Biochemist: The target is a ferroxidase, with this sequence: MIPLATREEIIRVLNDDLKGEIEAILTYVKHFAVIKECEISRETEEISLDEMRHVEWLASAVVDLGGEPAIDHMPLNFGGNTVQDMLRRDVELEKGAVKQYEEHIFAIDDPKLKKLLTKIKFEEEEHLSDFSEMLEEIS

The starting minibinder is: MMTLDEAYKELDKAVKLFKGKDKSEGMKSFSKIIKAAYKEAEKDDEKLKEFEERFKKALEKIYFKR

The predicted pose of the binder on its target:
Amino acid sequence: MIPLATREEIIRVLNDDLKGEIEAILTYVKHFAVIKECEISRETEEISLDEMRHVEWLASAVVDLGGEPAIDHMPLNFGGNTVQDMLRRDVELEKGAVKQYEEHIFAIDDPKLKKLLTKIKFEEEEHLSDFSEMLEEIS
Amino acid sequence: MMTLDEAYKELDKAVKLFKGKDKSEGMKSFSKIIKAAYKEAEKDDEKLKEFEERFKKALEKIYFKR
Repeated sequence: MIPLATREEIIRVLNDDLKGEIEAILTYVKHFAVIKECEISRETEEISLDEMRHVEWLASAVVDLGGEPAIDHMPLNFGGNTVQDMLRRDVELEKGAVKQYEEHIFAIDDPKLKKLLTKIKFEEEEHLSDFSEMLEEIS
Repeated sequence: MMTLDEAYKELDKAVKLFKGKDKSEGMKSFSKIIKAAYKEAEKDDEKLKEFEERFKKALEKIYFKR
């Protein structure tokens, strides 16, 4: 059996996903801390907690492969100063996450990892819907 | 509401909850600590950067087991 990616490549891919999750956590935490609309702040906080679980799952998968989890992130972009600008940034992050997980699910020829990433992608699709609905409601 | 200094002291406790049997309590504690830290640091970029670095170190403790 020939895998689509080597174990080393799979570890790098999962660590890229980790970096995306940590970027999302820090962005959403900053947003819910400053957003005055109570319902939007509460929902953003709940979404950030989902990303904490994704970090746990991805870090565990990296360790199980014999890799070192990357606790890092890309340069942060919080969007603008309005709640609309912040939600647009959050939507952008979730769109990027869904696309990246789709690519990694396709590239990885490990059924167990495909199942894990598919579960995470489904939750990111829910987050994308949630942020999009919040943005539409205040637009 | 918890001050930033109090949030830093509680961060070690939250790490222990995450490592233990009660991850749900750990997540609730993290949410409270994070909310307090960013609220106090919202007008001070230097404090925000310090919190980000400490938060990353807490994640390392949870997932690197060092």

Structural biologist: The structures and outcomes discussed here are computed predictions, plausible but not verified by measurement.

Biochemist: The first variant is S31K+L59H. Binder S31, in helix 2, grazes target E45 and L49, while L59, in helix 3, rests against target I22 and I71. Verdict?

Structural biologist: Predicted to be detrimental. No reliable binding pose emerges. Histidine may suit the two isoleucines poorly, or lysine may crowd position 31; this pair cannot separate those explanations.

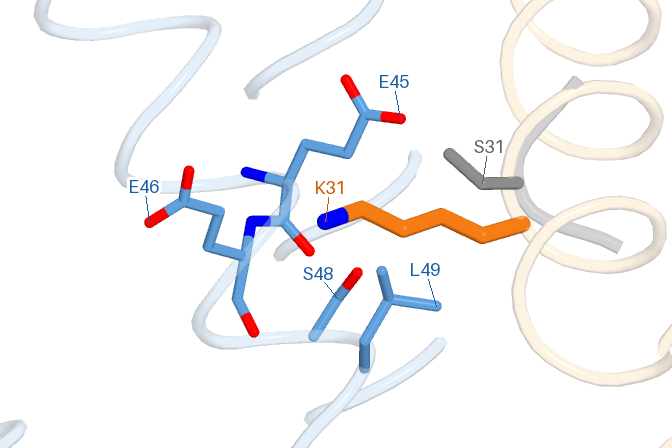
S31K overlaid on the earlier pose near target E45 and L49, with the old side chain gray, the new one orange and target residues blue. Dashes in these pictures mark polar contacts in a single prediction; the discussion ignores those that don't recur across predictions.

Biochemist: What effect on binding is expected from S31K+L59E, which replaces the same residues?

Structural biologist: It is expected to diminish binding, again without a dependable pose. Burying a carboxylate between isoleucines would be costly, although S31K remains a suspect.

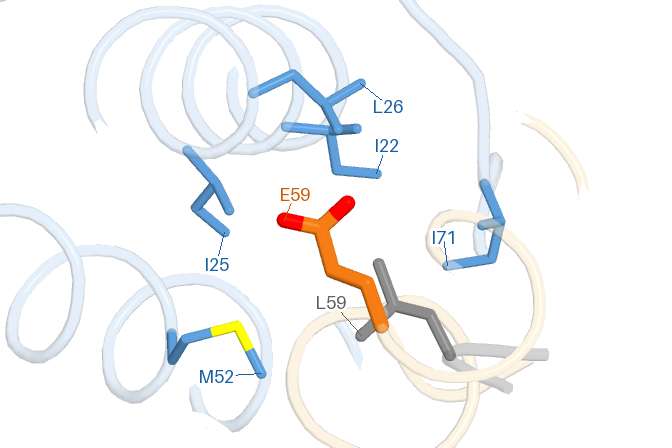
L59E overlaid on the earlier pose near target I22 and I71.

Biochemist: Binder F18, in helix 1, has no stable partner, and F55, in helix 3, lies against target L26. What does F18L+F55M do to affinity?

Structural biologist: Nothing meaningful; predicted affinity holds steady, so the starting design remains the current lead. The pose shifts, L18 brushes target M52, and M55 still meets L26. Methionine seems an adequate hydrophobic stand-in.

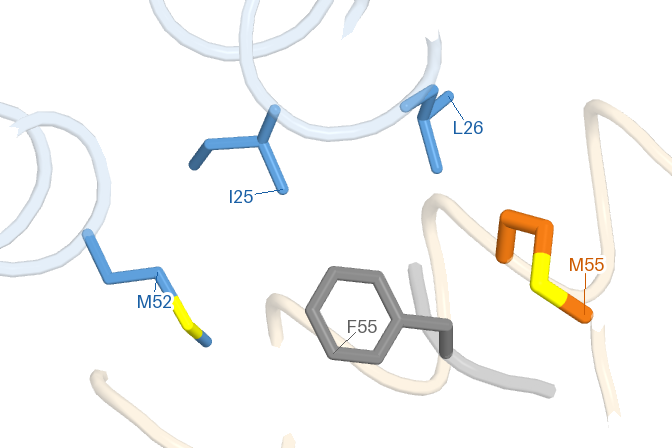
F55M beside target I25, L26 and M52.

Biochemist: In binder helix 2, M27 touches target M52 and R53, and K35 touches target F32. Is M27I+K35M a gain or a loss?

Structural biologist: Seemingly a wash in the prediction, so neither is kept. I27 contacts target L49 and M52, while M35 moves to A33. Both apparently trade one nonpolar contact for a comparable one.

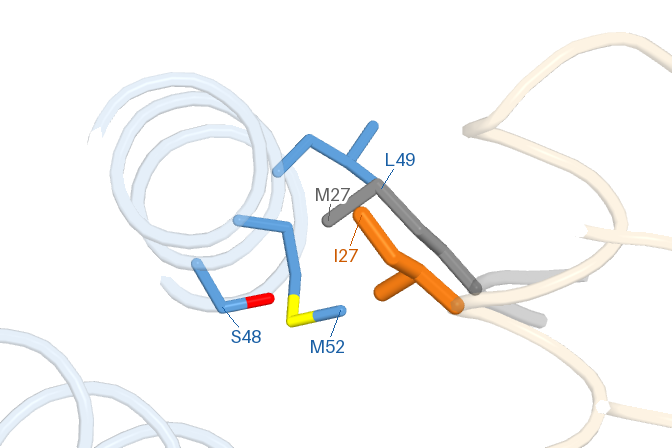
M27I near target L49 and M52, with the old binder overlaid on the new pose.

Biochemist: Next is E42D+L59K. Binder E42, in a loop, skims target V34, and L59 sits on the two isoleucines. Binding up, down or flat?

Structural biologist: Down, as modelled, with no convincing pose. Polar replacements for L59 now fare poorly with or without S31K. That suggests this patch needs a hydrophobic partner, though L59 never changes alone.

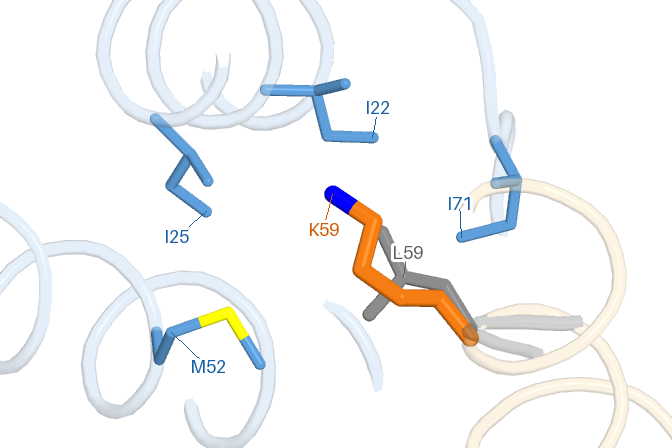
L59K overlaid on the earlier pose near target I22 and I71.

Biochemist: In binder helix 3, K56 lies against target I71 and H73, and E60 against I71. Your verdict on K56W+E60F?

Structural biologist: Detrimental, by prediction. The binder finds no well-defined placement. Two aromatic rings may be too bulky beside this target loop, despite I71 being hydrophobic.

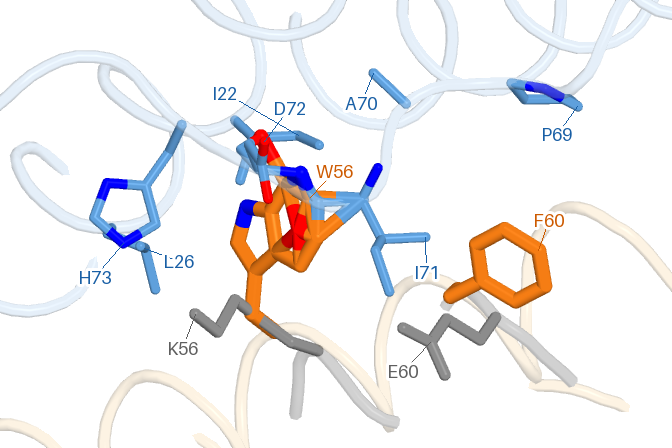
K56W and E60F near target I71, D72 and H73.

Biochemist: F18Y+K56L changes the unpartnered phenylalanine and that same lysine. What is the expected effect?

Structural biologist: It is expected to enhance binding, and becomes the current lead. Y18 hydrogen-bonds to target E56, L56 rests on target I71, and binder E52 gains a hydrogen bond to target H73. The added hydroxyl and the compact aliphatic side chain could each help, even though binder L59 loses I71.

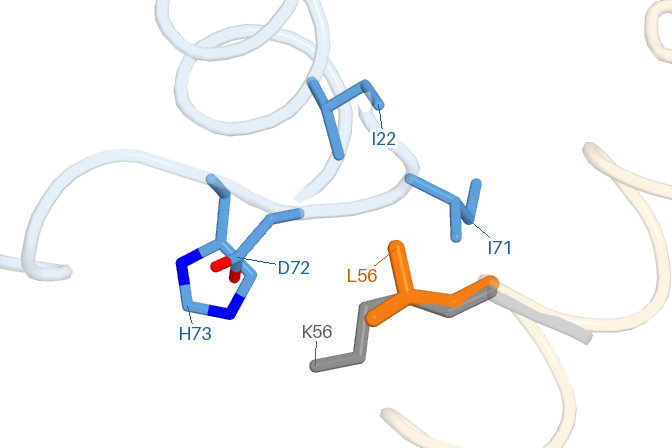
K56L near target I22, I71 and H73.

Biochemist: Y18K+L56F then replaces the tyrosine bonded to target E56 and the leucine on target I71. What happens to affinity?

Structural biologist: Predicted affinity falls, and the pose becomes unreliable. Lysine could in principle pair with E56, but nothing shows that here. As with tryptophan, a ring at binder position 56 may fit badly.

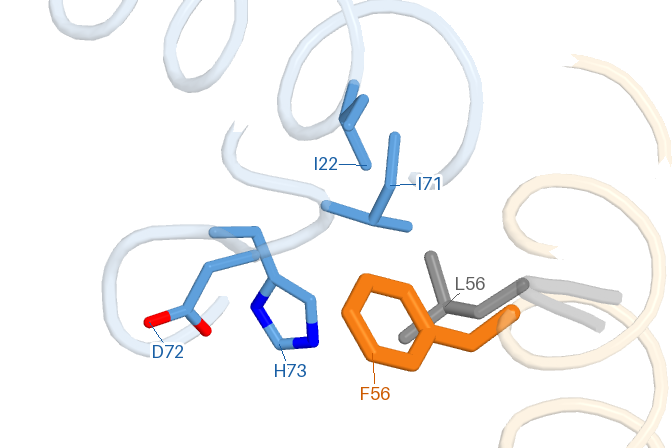
L56F near target I22, I71 and H73.

Biochemist: Binder L48, in helix 3, has no lasting contact, while F64, in the terminal loop, touches target V55, A59, P69 and I71. Is L48E+F64I a gain or a loss?

Structural biologist: A large predicted gain, and both substitutions join the current lead. E48 forms a salt bridge with target K30, and I64 keeps the phenylalanine's partners. Binder L56 also reaches target I22, although binder K23 loses its salt bridge to target E56. The new charge pair may anchor helix 3, and isoleucine may nestle better in the hydrophobic patch.

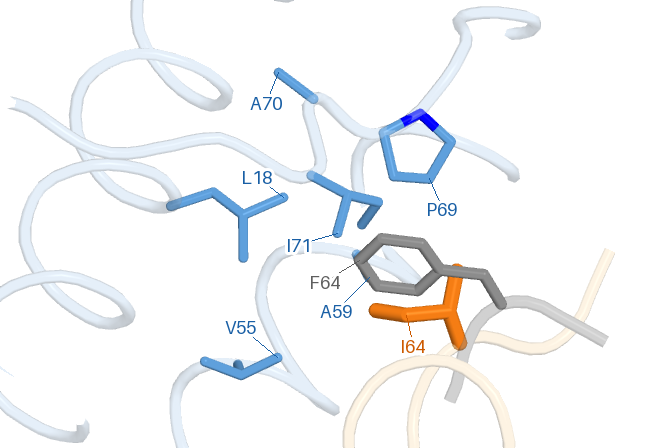
F64I among target V55, A59, P69 and I71.

Biochemist: Binder Y38, in helix 2, contacts target K30 and A33; Y63, in the terminal loop, contacts target M52 and E56. Which way does binding go with Y38F+Y63H?

Structural biologist: Sharply down in the prediction. F38 adds target V29, and H63 lies on V55, E56 and A59. However, the pose shifts and binder L56 and L59 lose target I22 and I25, respectively. One or both tyrosines may help seat helix 3.

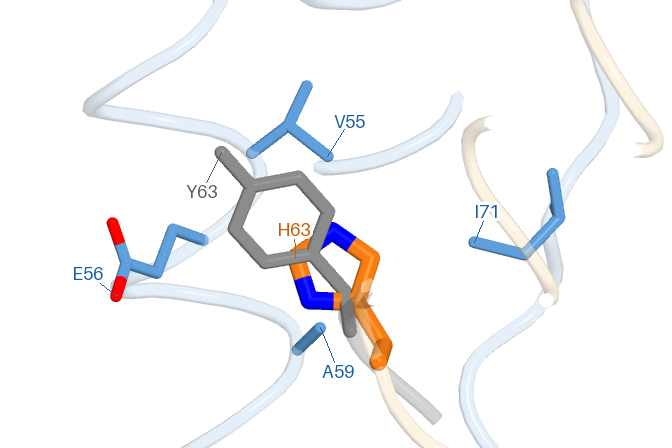
Y63H near target V55, E56 and A59, with the old binder overlaid on the new pose.

Biochemist: Binder K23, in helix 2, now lacks a steady partner, and F55 touches target V29 and M52. Verdict on K23R+F55Y?

Structural biologist: Computed to be detrimental. R23 makes a salt bridge with target E56, but the binder shifts and Y55 lies on target L26 instead. A hydroxyl may be unwelcome on this nonpolar surface. An added salt bridge evidently guarantees little.

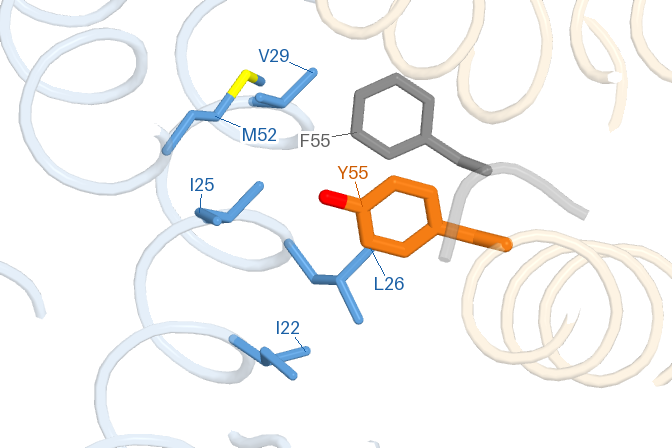
F55Y near target L26, V29 and M52.

Biochemist: E48K+I64F alters the glutamate paired with target K30 and the isoleucine on target V55, A59, P69 and I71. What should I expect?

Structural biologist: Binding is expected to diminish greatly. K48 has no stable partner, and F64 retains only P69 and I71. Lysine facing target K30 would be repelled, but phenylalanine returns at the same time, so the charge reversal cannot take all the blame.

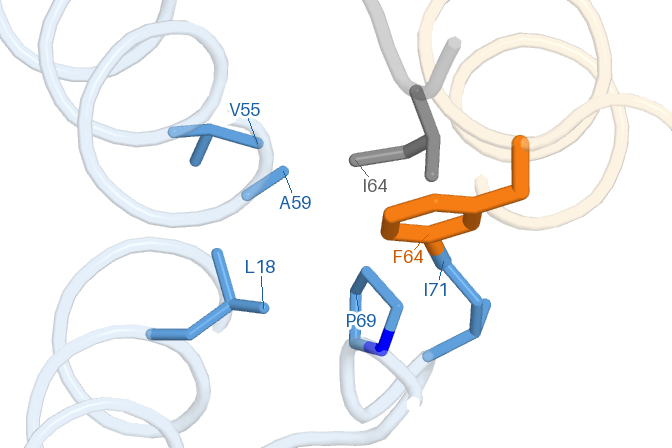
I64F near target V55, A59, P69 and I71.

Biochemist: In binder helix 2, I34 meets target V29 and F32, and Y38 meets K30 and A33. What does I34A+Y38F do to affinity?

Structural biologist: It lowers predicted affinity. A34 keeps only V29, F38 touches V29 and K30, and the pose moves, with binder F55 losing target V29 and M52. Alanine probably leaves space unfilled, though Y38F is also common to this loss and an earlier one.

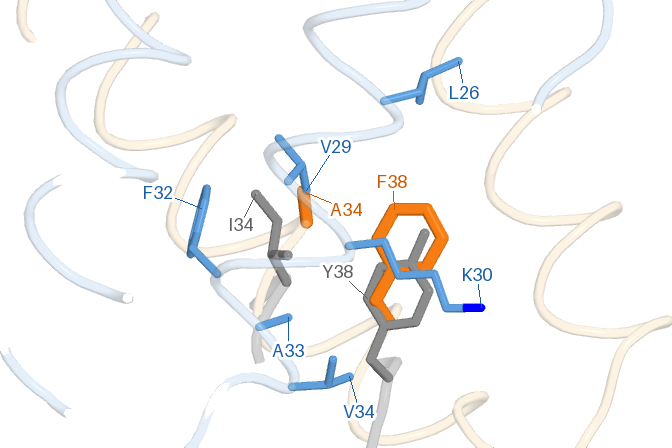
Y38F and I34A near target V29, K30, F32 and A33.

Biochemist: Binder S31 now hydrogen-bonds to target E45, and E60 leans on target I71. Gain or loss for S31V+E60K?

Structural biologist: A predicted gain, making this the current lead. V31 gives up the hydrogen bond and contacts target V29, F32 and L49, while K60 stays on I71. In the shifted pose, binder Y18 and K23 both engage target E56 again. Valine plausibly fills a hydrophobic niche, though the lysine may contribute too.

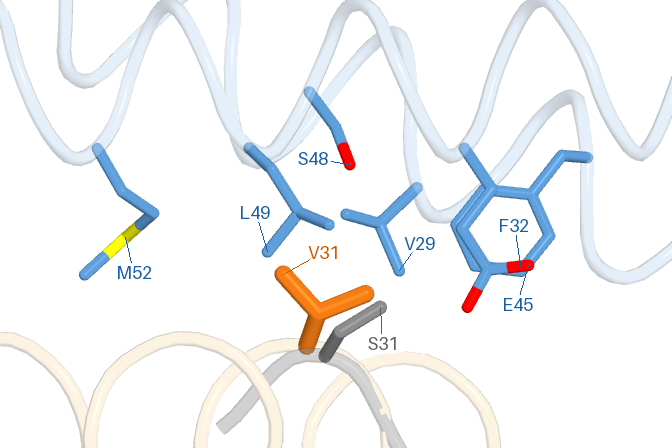
S31V near target V29, F32 and L49, with the old binder overlaid on the new pose.

Biochemist: Binder M27 touches target M52 and R53, and binder E52, in helix 3, touches target L76. Up, down or flat for M27L+E52I?

Structural biologist: Far down, as modelled. L27 holds only M52, I52 meets target L26 instead of L76, and binder Y63 loses its hydrogen bond to target E56. Since isoleucine at 27 is tolerated in an earlier variant, I lean toward position 52 as the cause, without proof.

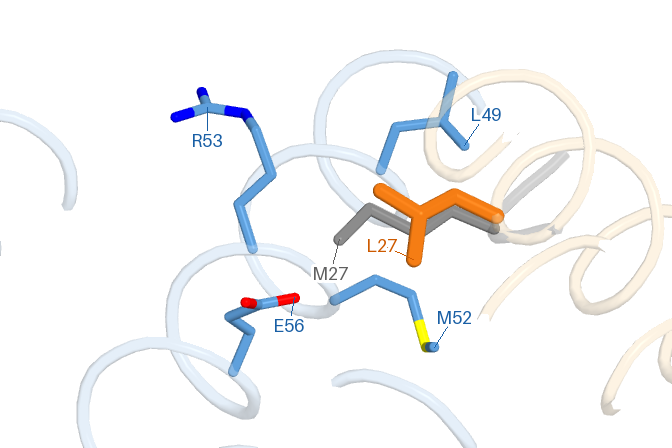
M27L near target M52 and R53.

Biochemist: Binder I34 now lies on target L26 and V29, while D45, in binder helix 3, has no steady contact. Verdict on I34L+D45P?

Structural biologist: Predicted to be neutral, so the current lead stands. L34 keeps the same partners, and P45 stays clear of the target. Leucine presumably supplies the same hydrophobic bulk as isoleucine.

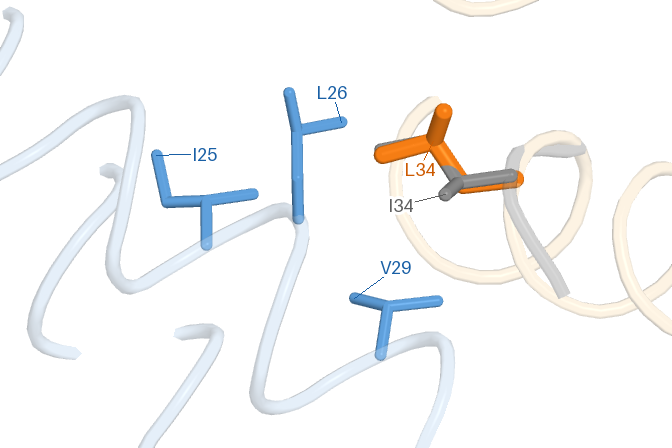
I34L beside target L26 and V29.

Biochemist: Binder L56 spans target I71, D72 and H73. Y63 covers target V55, E56, A59 and I71, and hydrogen-bonds to E56. What is the expected effect of L56V+Y63K?

Structural biologist: It is expected to weaken binding severely. V56 reaches only I71, K63 makes no lasting contact, and binder L59 loses target I22. Valine is probably too short, and a flexible lysine seems a poor replacement for the ring's broad surface.

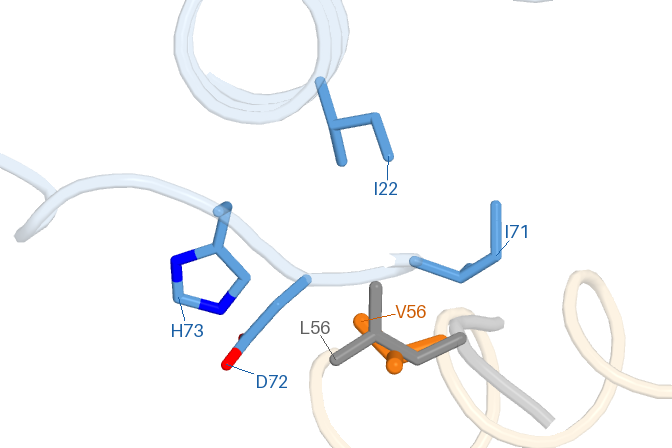
L56V near target I71, D72 and H73.

Biochemist: Binder K35 rests on target F32 and A33, and E52 on target L76. What does K35R+E52F do to affinity?

Structural biologist: Predicted affinity drops steeply. R35 gains hydrogen bonds to target F32's backbone and to S41, plus a salt bridge with E45, while F52 contacts target L26, K30 and F78. Those gains do not explain the loss. Binder V31 does slip off target V29 and L49, and both hydrophobic replacements for E52 accompany large losses.

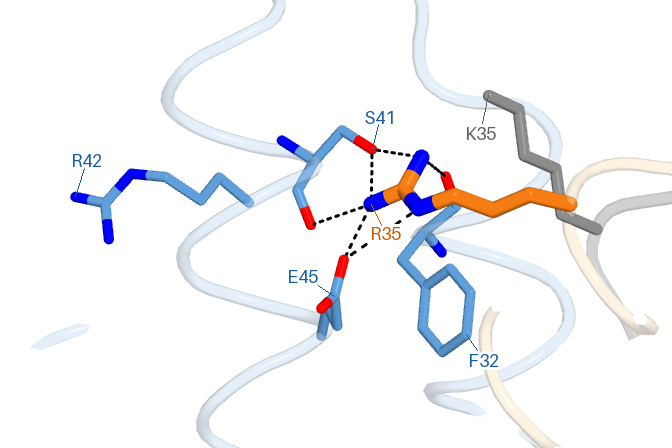
K35R near target F32, S41 and E45, with the old binder overlaid on the new pose.

Biochemist: Which design comes out best overall?

Structural biologist: The one carrying F18Y+S31V+L48E+K56L+E60K+F64I. It has a confidently modelled interface and far better predicted binding than the start. Its sequence is: MMTLDEAYKELDKAVKLYKGKDKSEGMKSFVKIIKAAYKEAEKDDEKEKEFEERFLKALKKIYIKR

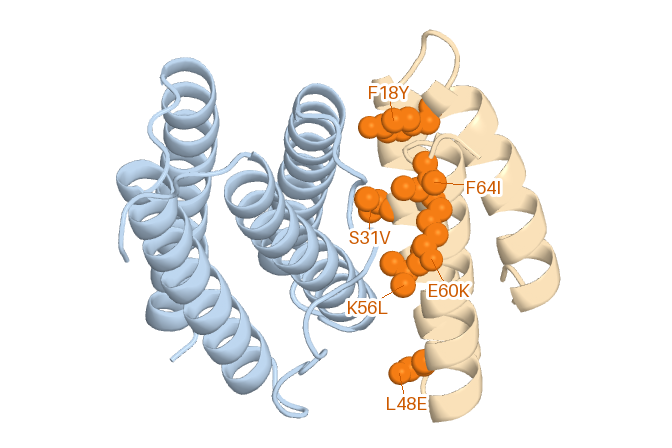
The final complex, with the target pale blue, the binder pale orange and side chains that differ from the start as orange spheres.

Biochemist: So what does this target want from a binder?

Structural biologist: The predictions favor a hydrophobic center of moderate bulk with polar partners around it, bearing in mind that every substitution comes paired with another. On binder helix 2, that means valine at 31 against target V29, F32 and L49, isoleucine or leucine at 34, and methionine at 27 against target M52. On helix 3, it means phenylalanine or methionine at 55 against target L26, and leucines at 56 and 59 around target I22 and I71, followed by isoleucine at 64 in the loop.

Around that center, the predictions favor binder E48 opposite target K30, and binder Y18, K23 and Y63 around target E56, with binder Y38 and E52 retained. They argue against polar residues at binder position 59, aromatic rings at 56, hydrophobic residues at 52, a positive charge at 48, and shrinking 34 or 56. Extra polar contacts appear to be worth little when the hydrophobic center is unsettled.